# Reading a minibinder interface on a DUF1579 protein

A tyrosine on a beta strand, with arginines nearby, marks this site on a DUF1579 domain-containing protein from Betaproteobacteria. The starting design is a helical minibinder of 63 residues.

Target sequence: MKLSSIVLASVFAAVSPTAQAQMPESPAVLVAKQRDAMAQFSYLEGVWRGTAWTLDATGKRLEMTQTERIGPFLEGTVRMIEGRGYMADGSLGFHALGVLSHDLAKKTWSLRSWGQGRGGEFPFTPTTDGYVWTTPAGPNATIRYTAVFKGDTWREIAEYVAEGRAARQIFEMNLMRVSATTWPEDGAVLLK

Starting binder: MTDKEKLQKLKAEKMKELNPEDRREGYYAFLEVFFDFEDNGESYEEAKKKTEKIHKRIKESSK

Folding the sequences together gives this model.
């Protein structure tokens, strides 16, 4: 199991001699297709700052200063996202990393995220003026995040959605783009 | 204290009693109780019963 998995030389033989009559598409062609599918998300790029609130378990609002930093990576085939929520005392109450990507076979987008001791890959759907993405909230509920962009403004809400209930808003952020960024490409380890 | 404030205090106490790994489940379940309380005009006593039932269920199913 874990100890034996290190010996994987045969696992790296990704192409079978008997695979297919047609060669698979080259990496360059796949990268170009992924980049094209991700190009619509250039509007996300930059450094963003503003206000947010969330409900704690008791239904009380917890106010934060929210920041987001978003940039292209891997030749524009993904968007890297770092989110931070600062409490009134300046402490970091929320911190997450996300990677937005496209699945060429399914022709869908997803947000893979890590933060607060949890992670997952979640459906991400572009809309006319932003996006919707969802996460599980137990067996019978989801959290639906809906964002609207207008110029340099970014509003996102989260709603608790369960069968038989009206959707209830549990989060909102209102951010302004404050600058461009070269993150995460800046600081690449160069050949020399 | 108002009924809302009593319920908030109870939920905070019950959240602290949960094992850390159960607190995410507790968070959403207690939010549902709070939504019912506000939406249906429930008394503190009605919401308290729901909160205690959920807390007991989560604790009994805890690993």
């Amino acid at each position: 199991m874990k100890l034996s998995s290190i010996v994987l030389a045969s696992v790296f033989a990704a192409v079978s001699p008997t695979a297919q009559a047609q060669m698979p598409e080259s990496p360059a062609v796949l990268v170009a297709k992924q980049r094209d599918a991700m190009a619509q998300f250039s509007y996300l790029e930059g450094v963003w700052r503003g206000t947010a609130w969330t409900l704690d378990a008791t239904g009380k609002r917890l106010e934060m200063t929210q920041t987001e930093r978003i940039g292209p990576f891997l030749e524009g085939t993904v968007r890297m996202i770092e989110g931070r929520g600062y409490m009134a005392d300046g402490s970091l109450g929320f911190h997450a990393l996300g990677v937005l990507s496209h699945d060429l076979a399914k022709k869908t987008w997803s947000l893979r995220s890590w933060g607060q001791g949890r992670g997952g890959e979640f459906p991400f759907t572009p809309t006319t003026d932003g996006y919707v993405w969802t996460t599980p909230a137990g067996p019978n509920a989801t959290i639906r995040y809906t964002a609207v962009f207008k110029g340099d403004t970014w509003r996102e809400i989260a709603e608790y959605v369960a069968e038989g209930r009206a959707a209830r808003q549990i989060f909102e952020m209102n951010l302004m783009r404050v600058s461009a960024t070269t993150w995460p490409e800046d600081g690449a380890v160069l050949l020399k | 204290m108002t009924d809302k404030e009593k319920l908030q205090k109870l939920k905070a106490e019950k959240m602290k009693e949960l094992n850390p790994e159960d607190r995410r489940e507790g968070y959403y379940a207690f939010l549902e109780v709070f939504f019912d309380f506000e939406d249906n005009g429930e008394s503190y006593e009605e919401a308290k019963k729901k909160t205690e039932k959920i807390h007991k269920r989560i604790k009994e199913s805890s690993k």

Every structure here is a computed model of the complex, and every binding outcome is a prediction drawn from such models.

The target's tyrosine is Y160, lying near A137, I143, R165 and R168. Another stretch, L55 through K60, forms a strand turn with A57 and T58 at its tip. The binder's first helix meets that tip, while its second runs across the site. Each step is compared with the parent sequence, the best design so far.

## Step 1: D39V

What happens when valine replaces an aspartate on the binder's second helix?

Prediction: A large loss. Binder D39 forms a salt bridge with target R168, which valine cannot do. The variant has no reliable modeled placement, so the missing charge is only a plausible cause.

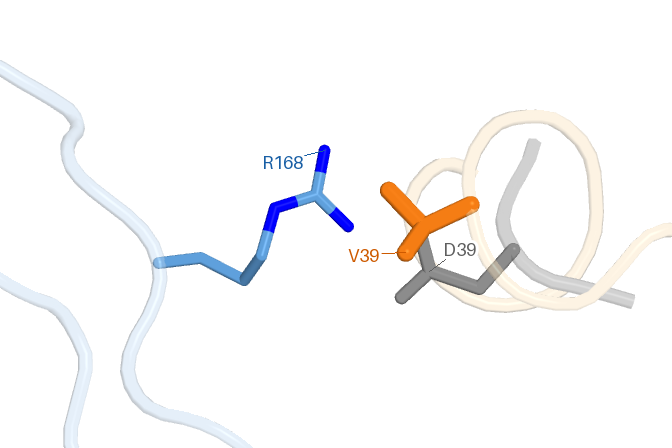
D39V laid onto the parent's pose near target R168, with the old side chain gray, the new one orange and target residues blue. Here and below, any dashes link polar atoms that lie close in one sampled model; the text counts only contacts that most of the models share.

## Step 2: Y28G+E38Q

How does the second helix fare without a ring and a negative charge?

Prediction: The pair is neutral, and the parent stays. Binder Y28 rests against target A137, I143 and Y160, whereas glycine only grazes Y160. Q38 gives up the salt bridge to R168. New contacts may compensate: binder E25 reaches target G138 and P139, and binder Y27 reaches I143.

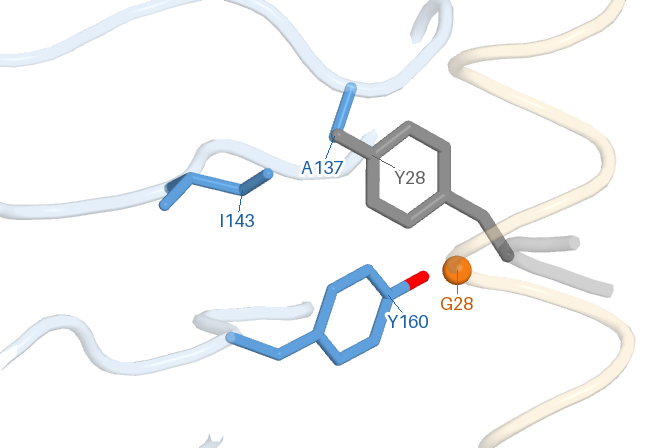
Y28G beside target A137, I143 and Y160.

## Step 3: Y28R+F35H

Can arginine and histidine stand in for two aromatic residues?

Prediction: The variant is far inferior by the score, and its position on the target is uncertain. Binder F35 normally lies against target L55, Y160 and R168. Both mutations bring more polar groups to largely nonpolar contacts, though their effects cannot be separated.

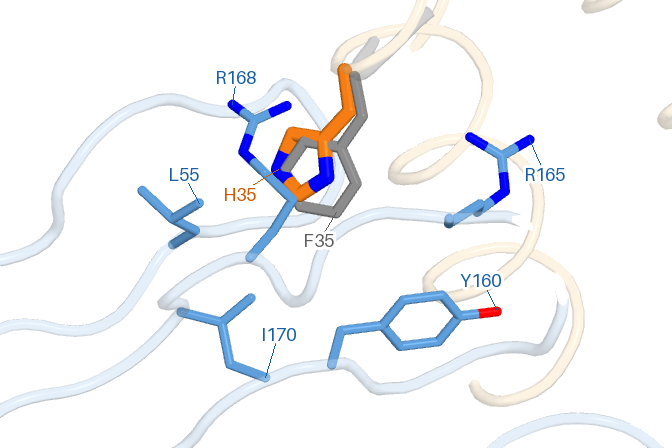
F35H laid onto the parent's pose near target L55, Y160 and R168.

## Step 4: L31E+E32F

What if neighboring positions trade nonpolar and acidic character?

Prediction: Strongly deleterious, with no dependable pose. In the parent, binder L31 touches target L55, while binder E32 hydrogen-bonds to Y160 and pairs with R165. The trade probably mismatches both, putting charge against a leucine and removing a polar partner.

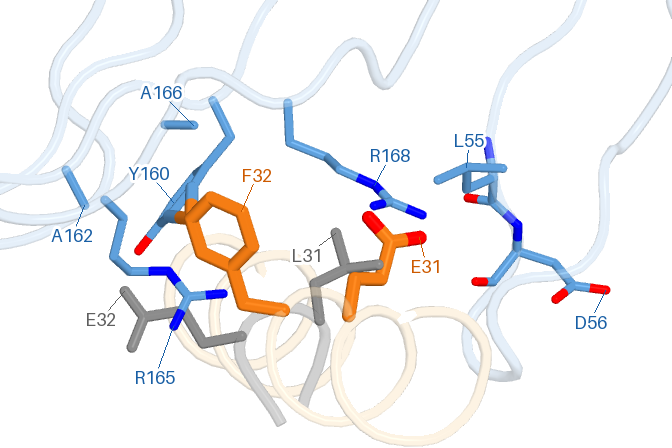
L31E+E32F near target L55, Y160 and R165.

## Step 5: F30I+E32F

What does E32F do alongside isoleucine at position 30?

Prediction: Binding is predicted to be greatly impaired, and the placement is again unresolved. Binder F30 only brushes target A57. Suspicion therefore falls on losing E32's bonds to Y160 and R165, although E32F is never tested alone.

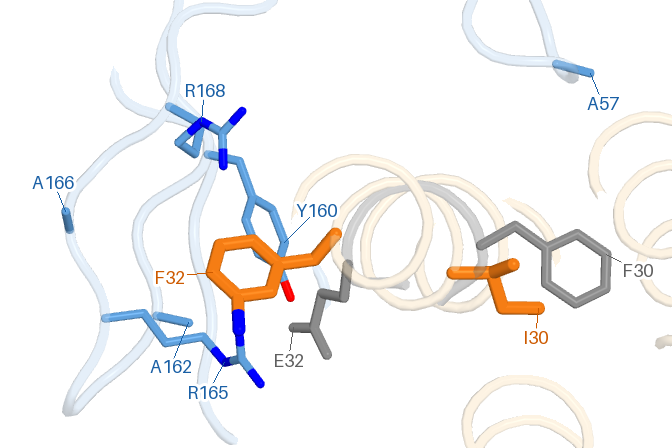
F30I+E32F near target A57, Y160 and R165.

## Step 6: Q8F+F34E

Suppose the first helix gains a ring while the second exchanges one for glutamate?

Prediction: A loss. Binder F8 keeps glutamine's contact with target T58 and adds G59, and binder K11 gains a hydrogen bond to the T58 backbone. But E34 hardly reaches T58, where F34 covers both T58 and G59. That lost cover may outweigh the additions.

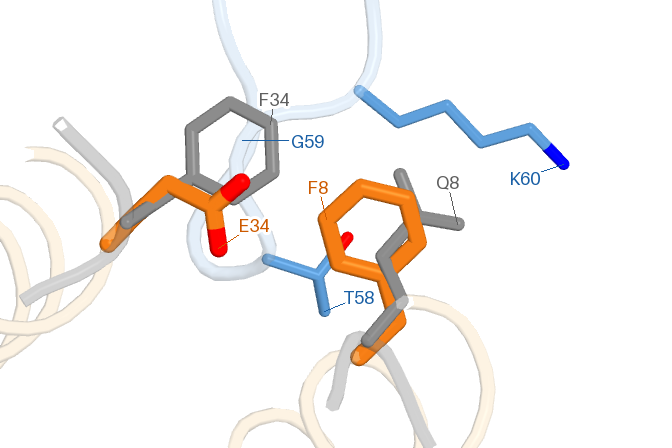
Q8F+F34E beside target T58, G59 and K60.

## Step 7: E32P+F35K

How do proline and lysine fare within the second helix?

Prediction: The pair is heavily deleterious and yields no trustworthy pose. Proline tends to disrupt helices and cannot reproduce binder E32's polar bonds. Lysine replaces binder F35's ring with a positive charge near target R168. Either could be responsible.

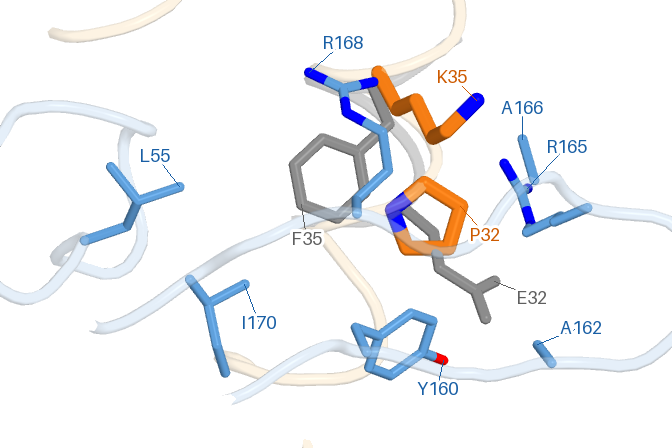
E32P+F35K laid onto the parent's pose near target L55, Y160, R165 and R168.

## Step 8: Y28D

What does a short acidic side chain do at position 28?

Prediction: It is inferior by the score. Binder D28 touches target A137 and hydrogen-bonds to the G138 backbone, but leaves I143 and Y160. Binder E32 also loses its bonds to Y160 and R165. A new salt bridge from binder D39 to R165 apparently cannot make up the difference.

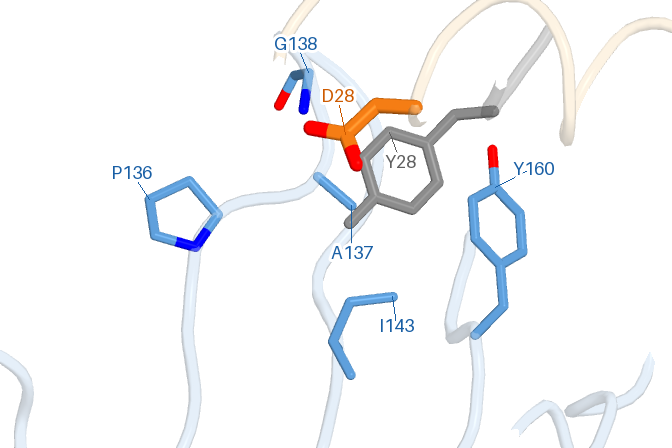
Y28D beside target A137, G138, I143 and Y160.

## Step 9: Y28F

And if position 28 loses only its hydroxyl?

Prediction: A gain, and Y28F enters the parent sequence. Phenylalanine keeps the contacts with target A137, I143 and Y160, although binder E32 loses its salt bridge to R165. Perhaps this nonpolar patch prefers a ring with no hydroxyl to bury; the contacts alone do not explain the gain.

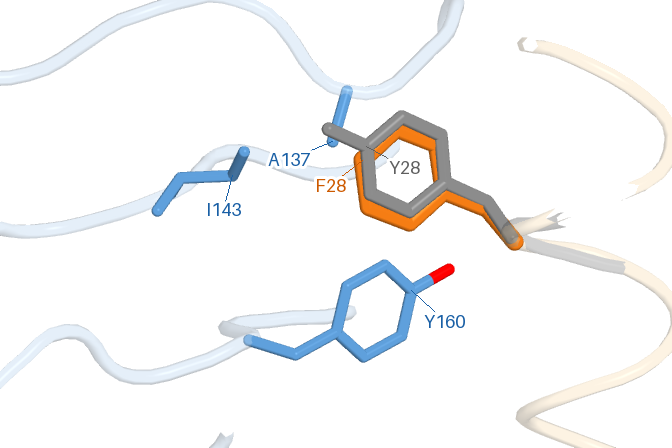
Y28F beside target A137, I143 and Y160.

## Step 10: F28I

Does a branched nonpolar side chain serve as well as the ring?

Prediction: The mutation is deleterious. Binder I28 touches target A137 and Y160 but misses I143, suggesting that shape matters as well as hydrophobicity. The loss comes even though binder E32 regains its salt bridge to R165.

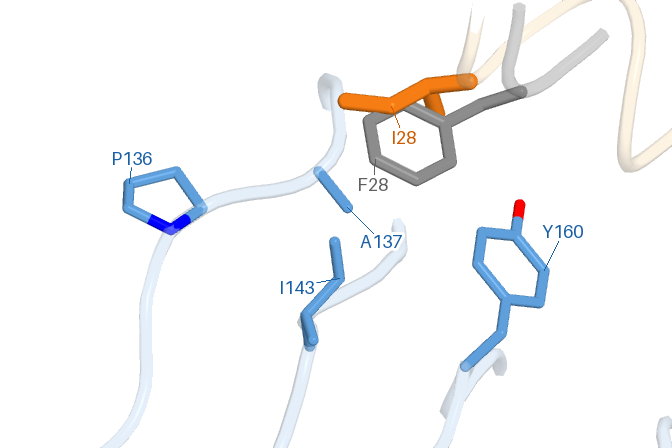
F28I beside target A137, I143 and Y160.

## Step 11: M15F+D39E

What follows from a ring on the first helix and a longer acid on the second?

Prediction: The pair is beneficial, and both mutations are carried forward. Binder F15 meets target A57 as methionine does, and E39 preserves the salt bridge to R168. Broader packing or better reach could help, but the partners are unchanged and neither mutation can be credited alone.

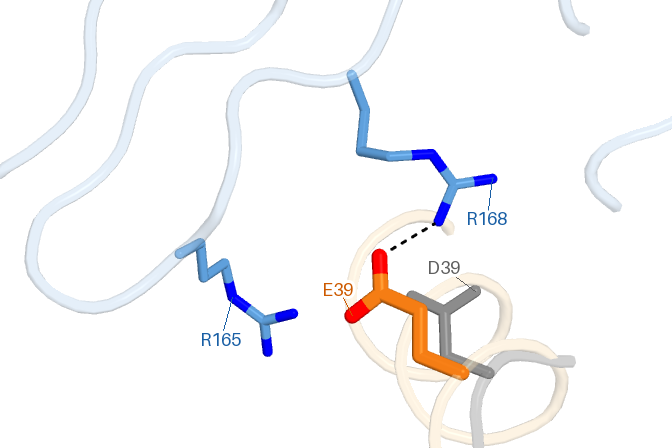
D39E beside target R165 and R168.

## Step 12: K11Q+F35Y

How does the binder respond to glutamine at 11 and an added hydroxyl at 35?

Prediction: A large loss. Binder K11 hydrogen-bonds to the backbone of target A57 and lies against T58, while Q11 merely skims A57. Binder Y35 keeps R168 but leaves L55, and binder L31 also slips off L55. Uncovering that leucine may be the main cost.

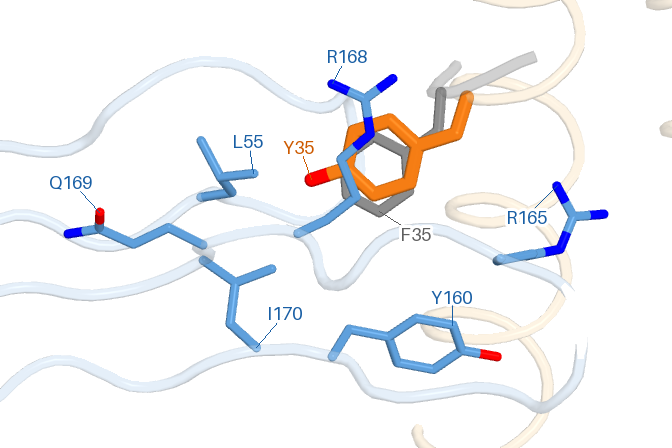
F35Y near target L55, Y160 and R168.

## Step 13: F15W+F28L

What about a larger ring at 15 and leucine at 28?

Prediction: The variant is far inferior by the score. Binder W15 still touches target A57, but L28 retains only A137, losing I143 and Y160. This echoes F28I, although the bulky tryptophan may contribute.

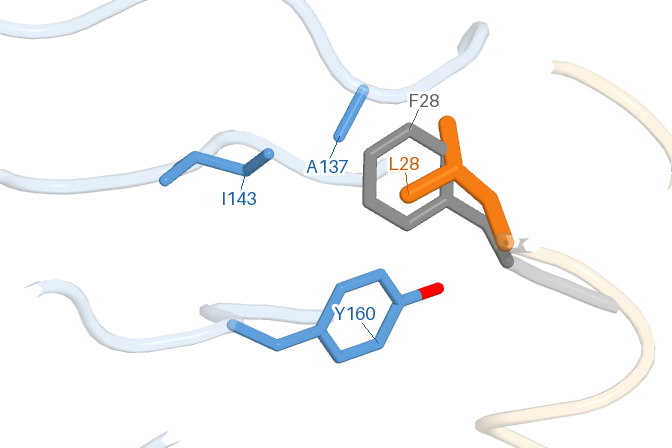
F28L near target A137, I143 and Y160.

## Step 14: F30M+E38I

What comes of methionine and isoleucine on the second helix?

Prediction: The pair is predicted to impair binding sharply. Binder M30 sits more closely on target A57, but I38 cannot form the salt bridge to R168. Binder Q8 and K11 also lose their hold on the turn. Since E38Q appears in a neutral pair, the missing bridge may not be the whole explanation.

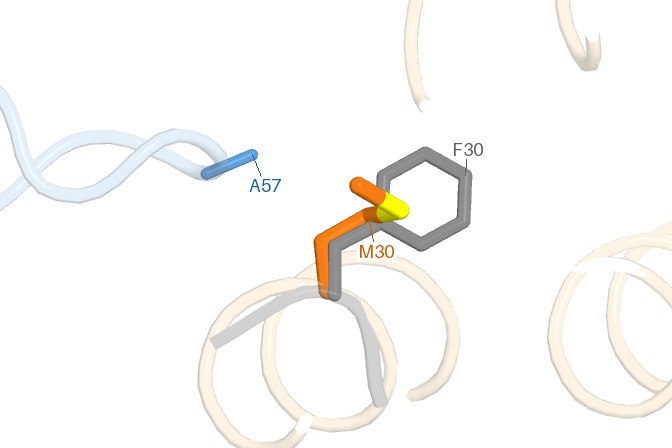
F30M beside target A57.

## Step 15: L31K+D36E

How do a lysine at 31 and a longer acid at 36 compare with the parent?

Prediction: They are strongly deleterious, leaving the binder's placement in doubt. E36 keeps the charge that binder D36 offers target R165. Lysine facing nonpolar target L55 seems the likelier problem, as with glutamate in step 4.

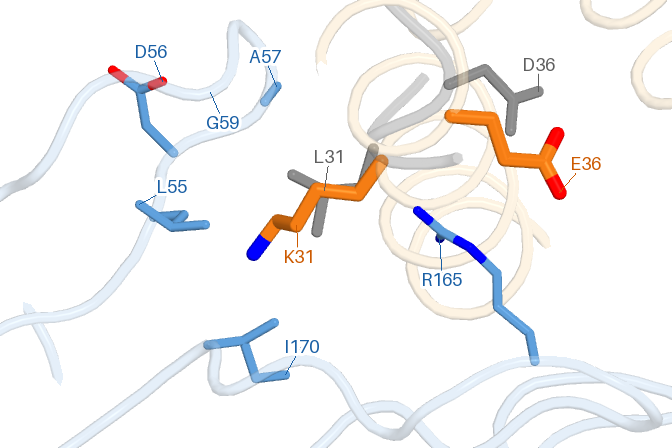
L31K+D36E near target L55 and R165.

## Step 16: K11L+E52L

What if leucines replace charged residues on the first and third helices?

Prediction: The variant is superior by the score and becomes the parent sequence. Binder L11 keeps contact with target T58 but gives up the hydrogen bond to A57. Binder Q8 now bonds to the T58 backbone and touches K60, and binder Y27 settles against L55. Position 52 has no lasting target contact before or after, so a snugger fit at the turn is plausible, though an indirect effect of L52 remains possible.

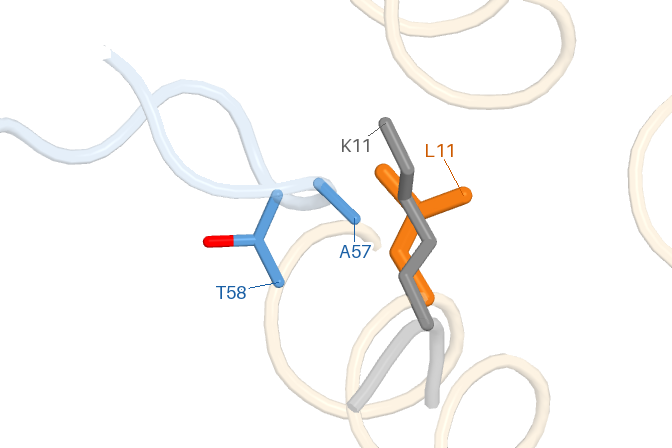
K11L beside target A57 and T58.

## Step 17: A12G+D36M

What happens with glycine in the first helix and methionine in the second?

Prediction: A large loss. The binder shifts, its slight contact from position 12 to target T58 disappears, and M36 only grazes R165, where D36 forms a salt bridge. Binder E32 loses its hydrogen bond to Y160. Both the missing charge and glycine's flexibility could contribute.

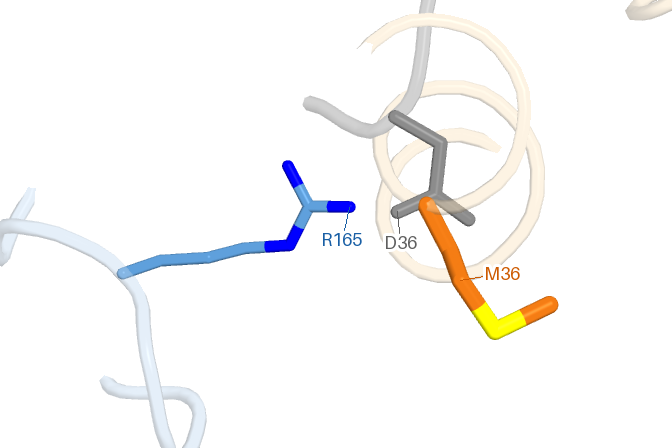
D36M near target R165, with the old binder laid onto the new pose.

## Step 18: L31N+F34S

Can small polar residues replace leucine and phenylalanine?

Prediction: They are predicted to impair binding. Binder N31 trades contact with target L55 for a hydrogen bond to the D56 backbone. S34 scarcely reaches T58 and G59, and binder Q8 loses its bond to T58. The new hydrogen bond seems a poor substitute for nonpolar packing.

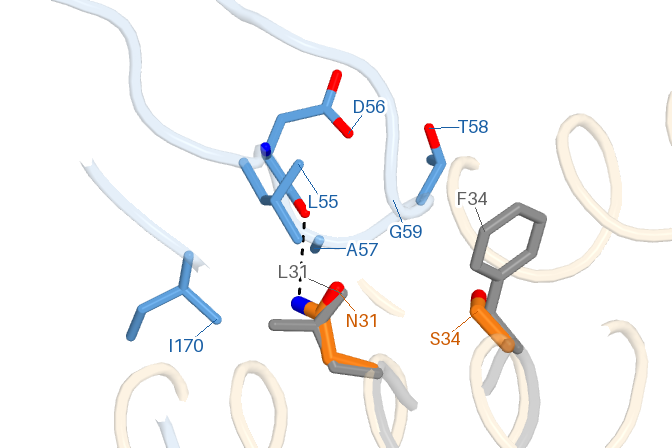
L31N+F34S beside target L55, D56, T58 and G59.

## The resulting design

The best design comes from step 16 and carries K11L+M15F+Y28F+D39E+E52L. It is far superior to the start by the score, and its interface is modeled with confidence.

Final binder: MTDKEKLQKLLAEKFKELNPEDRREGYFAFLEVFFDFEENGESYEEAKKKTLKIHKRIKESSK

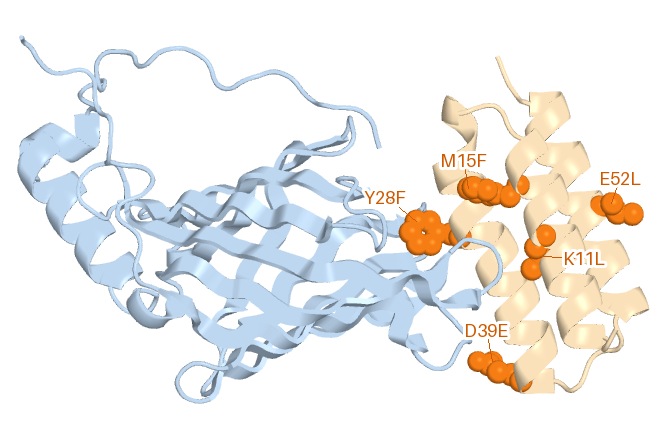
The final complex, with the target pale blue, the binder pale orange and side chains that differ from the start as orange spheres.

## What this target wants

The predictions favor nonpolar cover on the turn and its adjoining strand: binder L11 on target T58, F15 on A57, F34 on T58 and G59, and L31 and F35 on L55. Binder Q8 and Y27 add hydrogen bonds to the backbone of T58 and L55.

At binder position 28, phenylalanine is the best residue tried, spanning target A137, I143 and Y160. Aspartate and isoleucine are predicted losses there, while glycine appears in a neutral pair.

Around target Y160 and the arginines, the predictions favor acids: binder E32 bonded to Y160, D36 paired with R165, and E38 and E39 paired with R168.

They disfavor polar or charged replacements at binder positions 31, 34 and 35, and nonpolar replacements for those acids. Most of this evidence comes from paired mutations, so the overall pattern is firmer than the verdict on any one residue.